# Nanobody mutations against a fungal EH domain

The starting nanobody covered a largely nonpolar surface of loops and helices on its target, the EH domain of Increased rDNA silencing protein 4 from Aspergillus niger. All structures and binding outcomes here were computed, and none was measured.

Target sequence: ERKRYEGVWAANKGLLLPPAHLRVPEAYPPESSEMVVNLVAADIWSRSRLPRHVLAQVWDLVDGQHIGLLTREEFVVGMWLIDQQLKGHKLPPRVPASVWGSAKRI

Starting binder, numbered sequentially along the chain: EVQLVESGGGLVQPGGSLRLSCAASGFTFSKYAMSWVRQAPGKGLEWVATINDDGSLSDYVDSVKGRFTISRDNAKKSLYLQMNSLRAEDTAVYYCARFVSDKPMKPYRGQGTLVTVSS

Modelled complex:
């Protein structure tokens, strides 16, 4: 599953970013080409058919940037949380440090 | 509540023209850069064009440069896409989009408007 999450990230990173000359630095940091835009993440995660409020909770659990972009690690953990919800597990109140550590090794 | 409503799609012959509109509400439209994105049947989302907040700068994906023109009217809270010299490859659902947000999992696109280019 972690290889699948990495593959989804790799296929979608940088998608829908405006051209660099239209990117204000506050909204589009230098690493933004490696990040996943909120519209793209919403499209991908909505395919789970989970309720929108659940998807919003997943976003809130992983979003450390607060600019509408997720890092690779944040997106991968978001994918994992979606899969946990589909298996019937509750979302944790926060993502455990061990889960973040595992995502960084991908 | 942020709402974006696209209109103006339809069936058109190759070489024809369409003008898409997007009515925006629920946010200060003039503060935000706006984009058109599209999704062809069976394909992923593709960025088409972006215009900055006051309309002074815009850019386009290479495949539509010279044929499409993005514009905005901040007084009417409206975004437009003039599409000329349409080709079959332009067939898609077109969405008006706002990317940067303080509430990232709310959809910042409407339901889209279908453009079909077919002879």

Binder framework residues V37, L45 and W47 gathered around target L16, while the CDR2 loop covered target P18, P19, H21 and L22. In CDR3, binder M105 reached a hydrophobic patch around target W45 and W59. Each step mutated the parent sequence, meaning the best binder up to that point.

## Step 1: P to G at position 104, M to F at position 105

Binder P104 rested on target W59, and M105 on target A42, W45, L55, A56 and W59. Predicted binding was improved, and both mutations were kept. F105 covered the same patch, G104 made a backbone hydrogen bond to target N38, and the D102 backbone bonded to that of target G68. Binder P107 also met target L39. Loop flexibility or the aromatic ring may have helped.

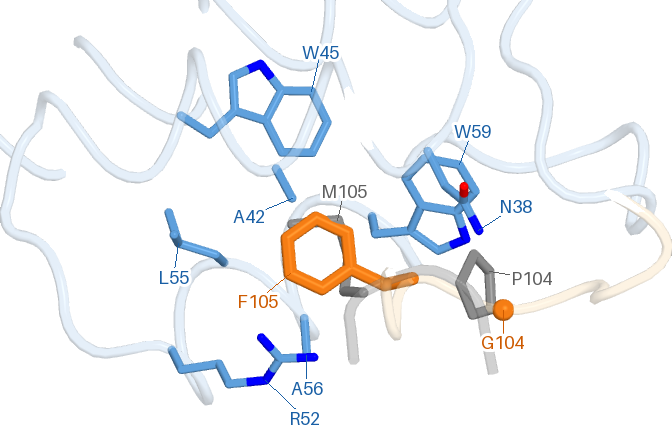
P to G at position 104 and M to F at position 105, old side chains gray and new orange, with target N38, W45 and W59 in blue. Only one of the repeated predictions is pictured each time, with dashes for its possible hydrogen bonds; the discussion ignores those that don't recur across predictions.

## Step 2: D to P at position 102

Binder D102 shared a backbone hydrogen bond with target G68. Predicted binding was essentially unchanged, and the parent sequence stayed. Proline only grazed target H66, but binder S101 took over the bond to G68, perhaps compensating.

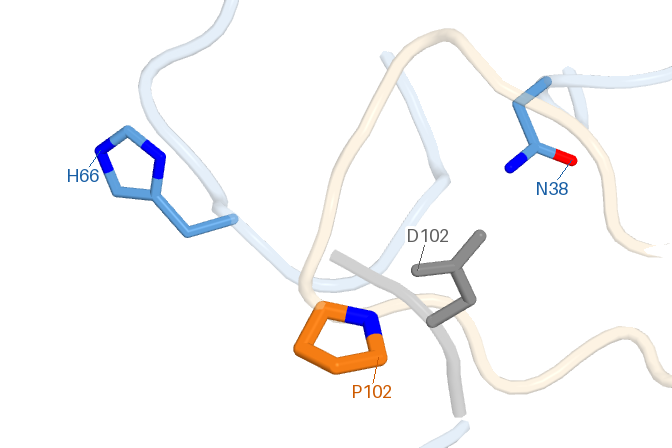
D to P at position 102, with target N38 and H66.

## Step 3: L to R at position 57, K to L at position 106

Binder L57 lay against target L22, while K106 brushed target N38 and R52. The pair came out behind in the prediction. R57 still met L22, and L106 stayed near R52. A charge beside the target's leucine may have been unfavorable, though neither mutation was tested alone.

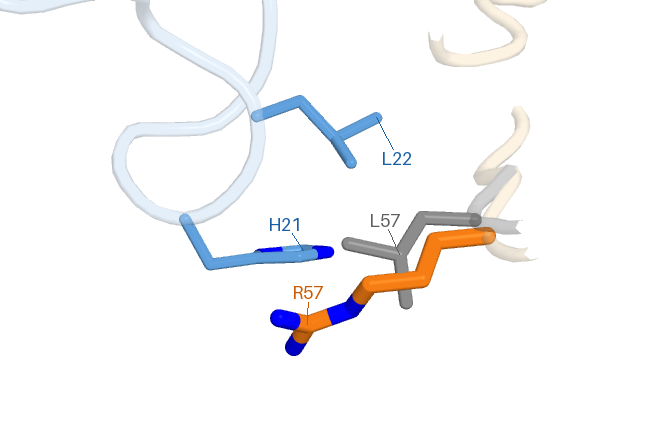
L to R at position 57, with target H21 and L22.

## Step 4: T to I at position 50, D to H at position 59

Binder T50 contacted target P18 and L22, and D59 contacted target P19 and H21. The predicted effect was strongly negative. No reliable pose emerged, so the new contacts were unknown.

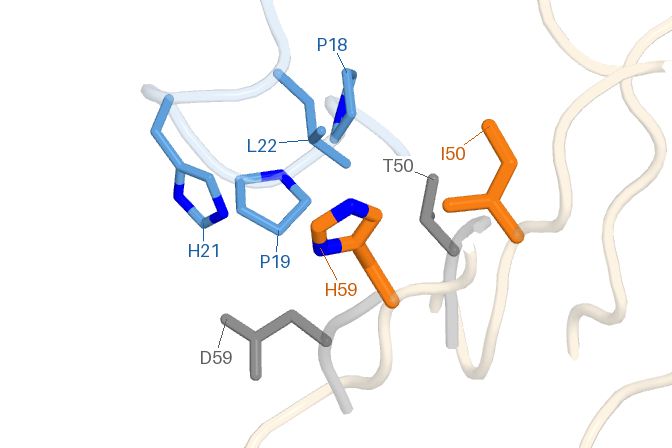
T to I at position 50 and D to H at position 59, with target P18, P19, H21 and L22.

## Step 5: T to I at position 50

This time only binder T50, against target P18 and L22, was replaced. Predicted binding was reduced, though less than with the pair. The pose was again uncertain. Isoleucine is larger than threonine and lacks its hydroxyl, and either difference could have mattered.

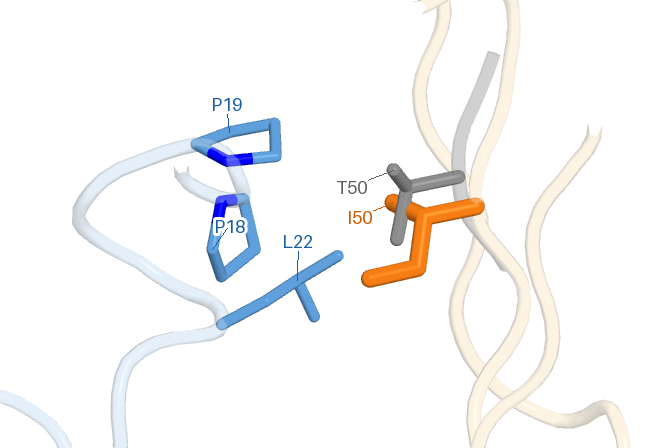
T to I at position 50, with target P18, P19 and L22.

## Step 6: V to T at position 100

Binder V100 touched target Y28, V37, G68 and L69, with a backbone hydrogen bond to Y28. The predicted effect was about neutral, and valine stayed. Threonine kept only the packing against Y28, a loss possibly offset by binder F99 meeting target L17.

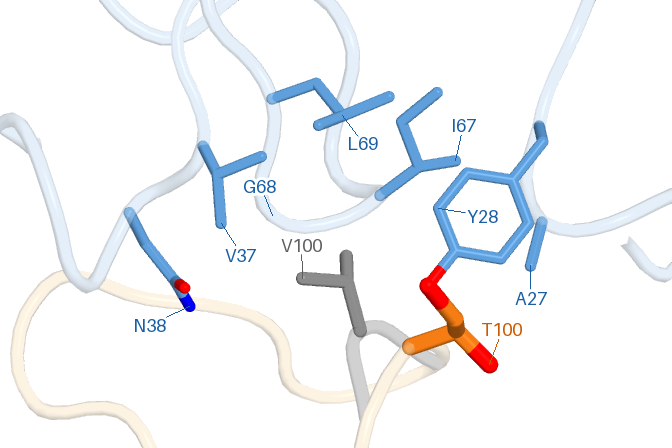
V to T at position 100, with target Y28, V37, G68 and L69.

## Step 7: T to M at position 50, D to M at position 102

Binder T50 sat against target P18 and L22, and D102 bonded to the backbone of target G68. The variant was less likely to bind, by the model, and could not be placed reliably. Crowding at position 50 would agree with step 5, but either methionine could have contributed.

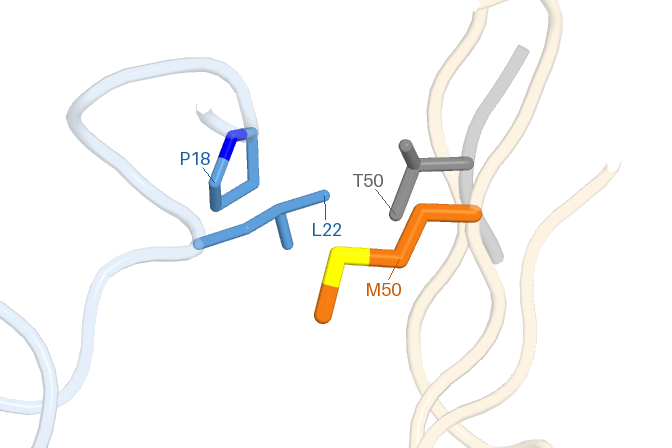
T to M at position 50, with target P18 and L22.

## Step 8: F to L at position 99, S to T at position 101

Binder F99 leaned on target P18 and Y28, while S101 skimmed target A27. The pair came out ahead in the prediction and entered the parent sequence. L99 lightly touched target L16, Y28, N38 and L39, and T101 grazed target N38, I67 and G68. Binder D102 lost its backbone bond, so the contacts did not explain the gain.

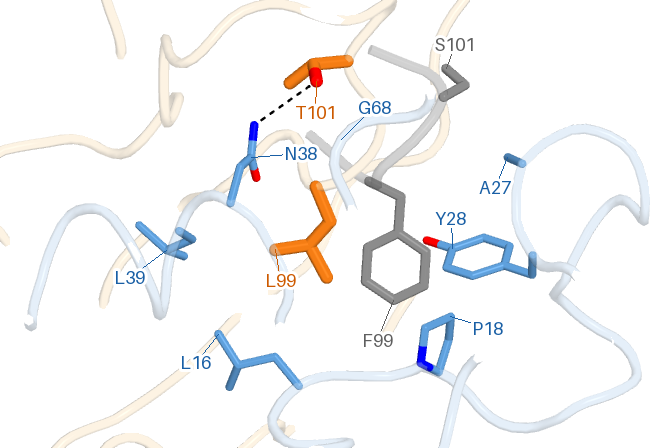
F to L at position 99 and S to T at position 101, with target L16, P18, A27 and Y28.

## Step 9: L to F at position 57, F to V at position 105

Binder L57 contacted target H21 and L22, and F105 covered the patch around target W45. Predicted binding was sharply reduced. With two mutations and no dependable pose, the cause remained open.

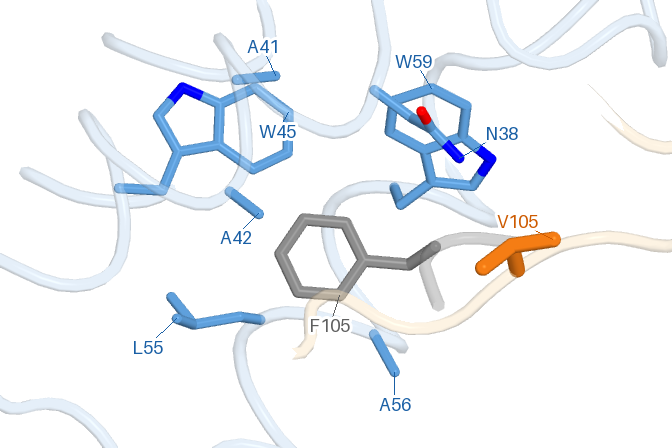
F to V at position 105, laid onto the earlier pose, with target A42, W45 and W59.

## Step 10: L to F at position 57

Binder L57, beside target H21 and L22, was now mutated alone. This was predicted to weaken binding greatly, enough to account for step 9. F57 kept L22 but lost H21, and binder P107 reached target R52. The rigid ring probably fitted this spot poorly.

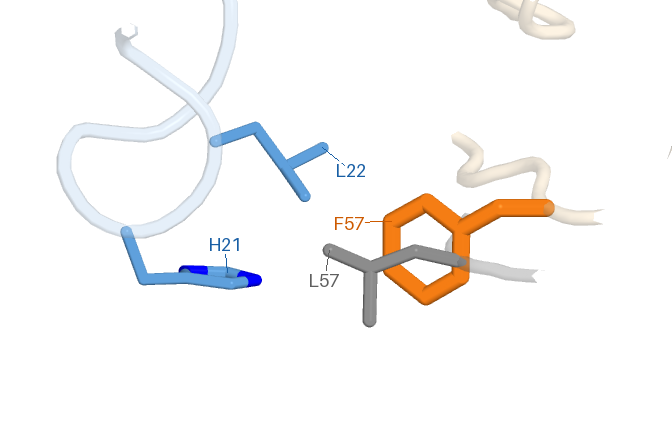
L to F at position 57, with target H21 and L22.

## Step 11: D to L at position 59, L to I at position 99

Binder D59 lay against target P19 and H21 and hydrogen-bonded to H21, while L99 brushed target L16, Y28, N38 and L39. The variant fell far behind in the prediction, without a trustworthy pose. Leucine's side chain cannot form aspartate's hydrogen bond, a plausible cost, although isoleucine's branching near the backbone may also have disturbed CDR3.

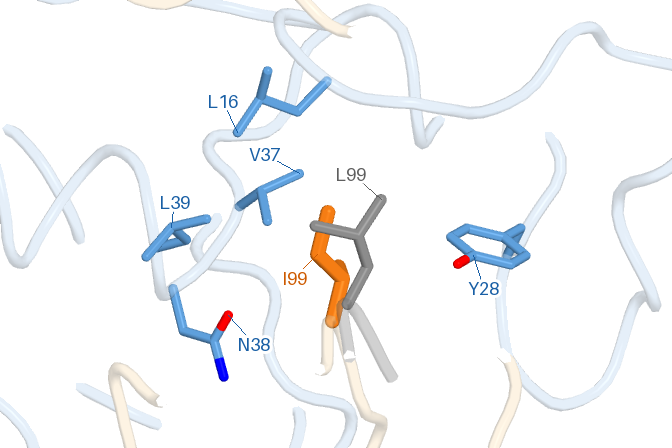
L to I at position 99, with target L16, Y28 and L39.

## Step 12: L to F at position 57, S to G at position 58

Binder L57 rested on target H21 and L22, and S58 just reached L22. The predicted effect was strongly negative. F57 touched both target residues, while G58 made no lasting contact. Glycine did not rescue phenylalanine, and losing H21 was probably not the whole explanation for step 10.

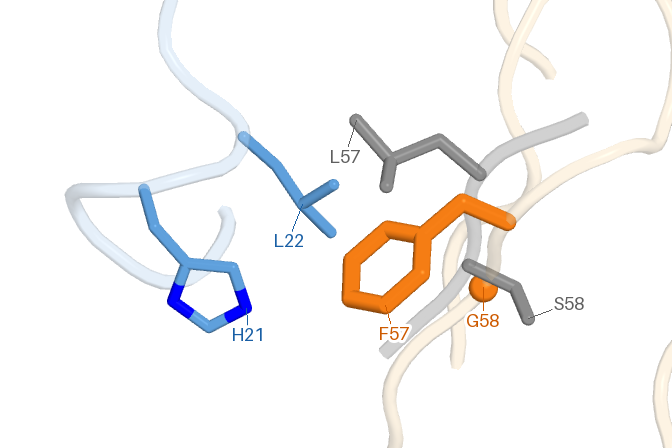
L to F at position 57 and S to G at position 58, with target H21 and L22.

## Step 13: L to M at position 57, D to Y at position 102

Binder L57 met target H21 and L22, and D102 grazed target H66 and I67. Predicted binding was about unchanged, and neither mutation was kept. M57 preserved both contacts, while Y102 only skimmed target I67 and G68. Flexible, nonpolar methionine apparently could stand in for leucine.

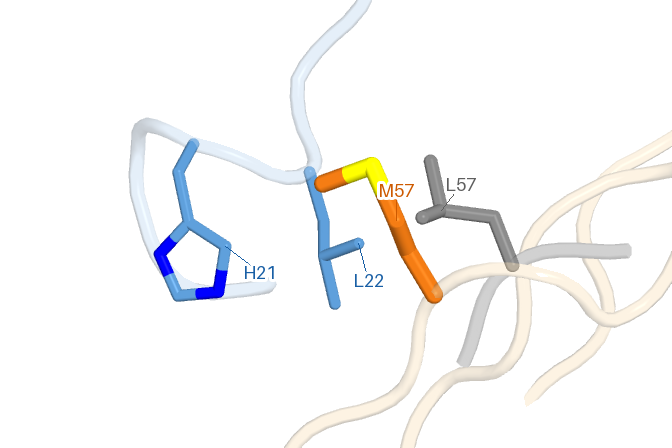
L to M at position 57, with target H21 and L22.

## Step 14: D to E at position 59, F to S at position 105

Binder D59 hydrogen-bonded to target H21, and F105 occupied the patch around target W45. By the model, the variant was much less likely to bind, and its pose was unresolved. The longer glutamate may have misplaced the hydrogen bond, or polar serine may have suited its surroundings poorly.

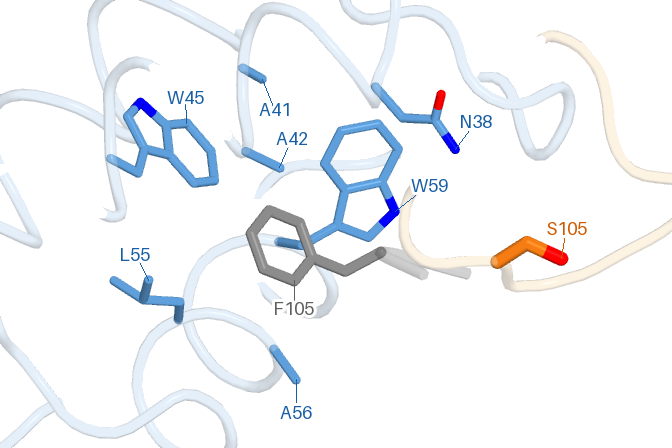
F to S at position 105, laid onto the earlier pose, with target W45, L55 and W59.

## Step 15: G to I at position 104

Binder G104 lightly touched target N38 and W59. Predicted binding was greatly reduced, and no convincing pose remained. The loop may have needed glycine's small size or backbone freedom, both of which isoleucine removes.

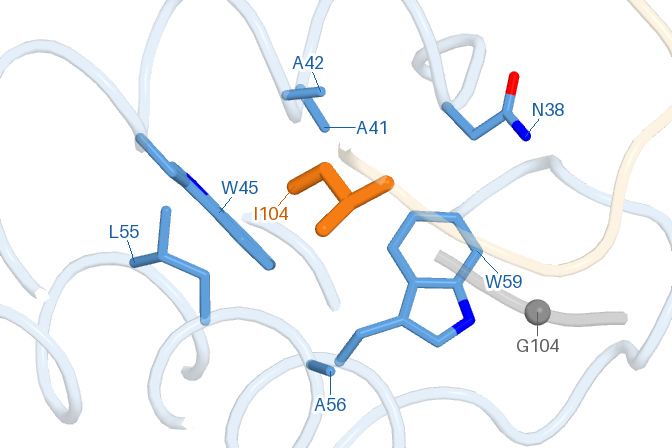
G to I at position 104, laid onto the earlier pose, with target N38 and W59.

## Step 16: S to R at position 58, F to I at position 105

Binder S58 grazed target L22, while F105 contacted target A42, W45, L55, A56 and W59. The predicted effect was negative. R58 remained peripheral, and I105 exchanged target L55 for A41. Either the altered packing or the added charge could have been responsible.

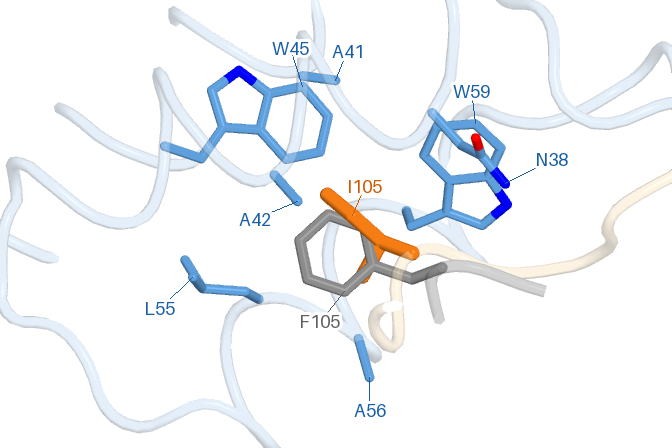
F to I at position 105, with target A41, W45, L55 and W59.

## Step 17: F to V at position 105

Binder F105, on the same hydrophobic patch, was replaced alone. The mutation was predicted to strengthen binding and joined the parent sequence.

The pose shifted, leaving V105 off the patch and just brushing target I67. Binder L99 gained a backbone hydrogen bond to target Y28, and P107 gained one to target N38 along with packing against target V37. Binder W47, V100 and P107 lost contact with target P18, Y28 and A42, respectively. The benefit probably came from the reseated loop more than from valine's own contacts.

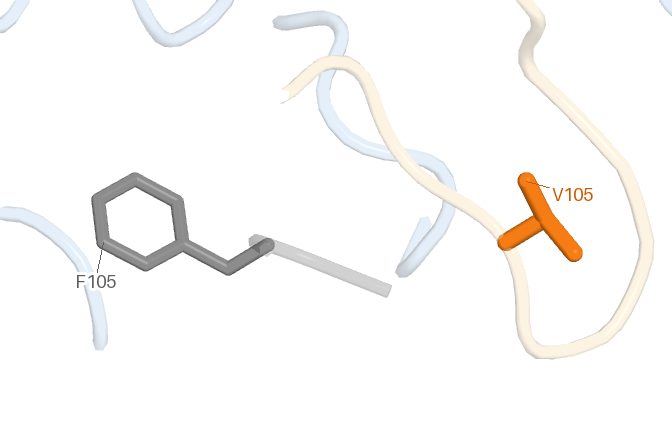
F to V at position 105, with the old binder laid onto the new pose and no target residue close enough to draw.

## Step 18: T to S at position 50, L to F at position 57

Binder T50 contacted target P18 and L22, and L57 also met L22. The pair came out far behind in the prediction. S50 made only faint contact, F57 stayed on L22, and the pose moved. Despite some new CDR3 contacts, the hydrogen bonds from binder Q39 to target D43 and from binder L99 to target Y28 disappeared. Step 10 made phenylalanine the likelier cause, though serine may have contributed.

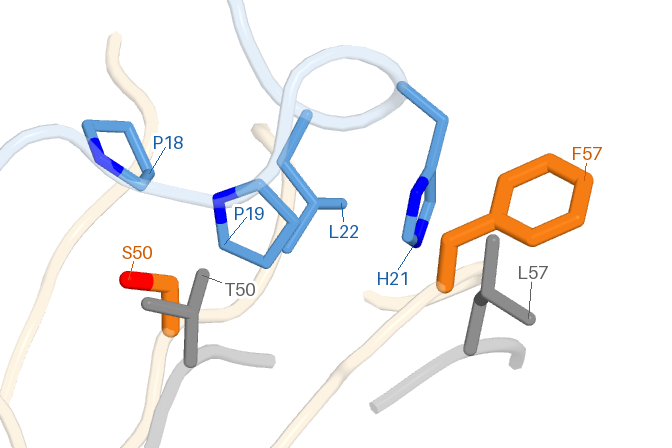
T to S at position 50 and L to F at position 57, with target P18, H21 and L22.

## Step 19: T to E at position 101, K to T at position 106

Binder T101 hydrogen-bonded to the backbone of target A27 and rested on target L69, while K106 skimmed target N38, I67 and G68. Predicted binding was sharply reduced. In a shifted pose, E101 bonded to target N38 and T106 grazed target A56. Binder L99 lost its hold on target L16 and Y28, and P107 left target V37, suggesting that the pair undid the seating from step 17.

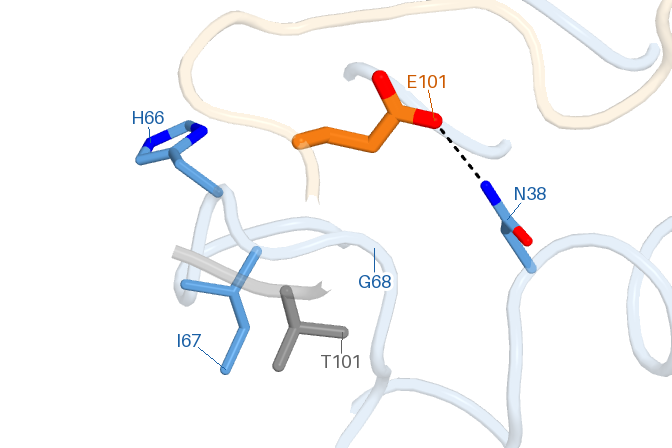
T to E at position 101, with the old binder laid onto the new pose beside target N38, H66, I67 and G68.

## The resulting binder and the target's preferences

The best design came from step 17 and finished far ahead of the start in the prediction, with a moderately confident interface. It carried F to L at position 99, S to T at position 101, P to G at position 104 and M to V at position 105.

Final binder: EVQLVESGGGLVQPGGSLRLSCAASGFTFSKYAMSWVRQAPGKGLEWVATINDDGSLSDYVDSVKGRFTISRDNAKKSLYLQMNSLRAEDTAVYYCARLVTDKGVKPYRGQGTLVTVSS

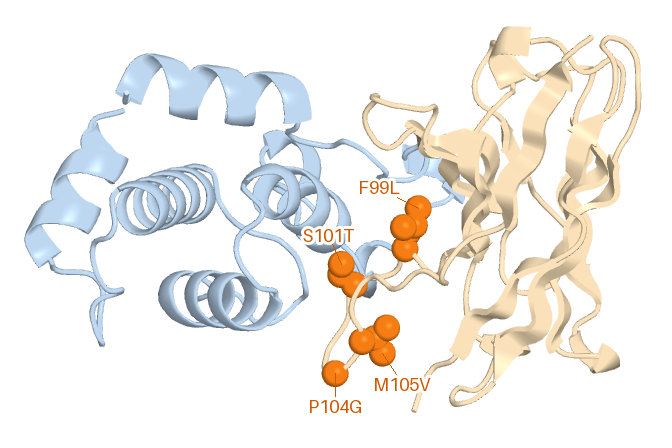
The final complex, with the target pale blue, the binder pale orange and side chains that differ from the start as orange spheres.

The predictions favored a binder with hydrophobic framework residues V37, L45 and W47 around target L16, supported by Q39 at target D43 and R109 at target L39, although these positions were never varied. Against the target stretch from P18 to L22, they favored a compact threonine at binder position 50, a nonaromatic, hydrophobic leucine or methionine at 57, and an aspartate at 59 that could hydrogen-bond to target H21.

In CDR3, they favored L99 against target L16 and Y28, T101 against target A27 and L69, and P107 against target V37, N38 and L39. Glycine at 104 and valine at 105 appeared to permit that seating, without any need to fill the patch around target W45. The clearest choices to avoid were phenylalanine at binder position 57 and isoleucine at 50 or 104. Replacing D59 or T101 was also disfavored, though only ever tested alongside a second mutation.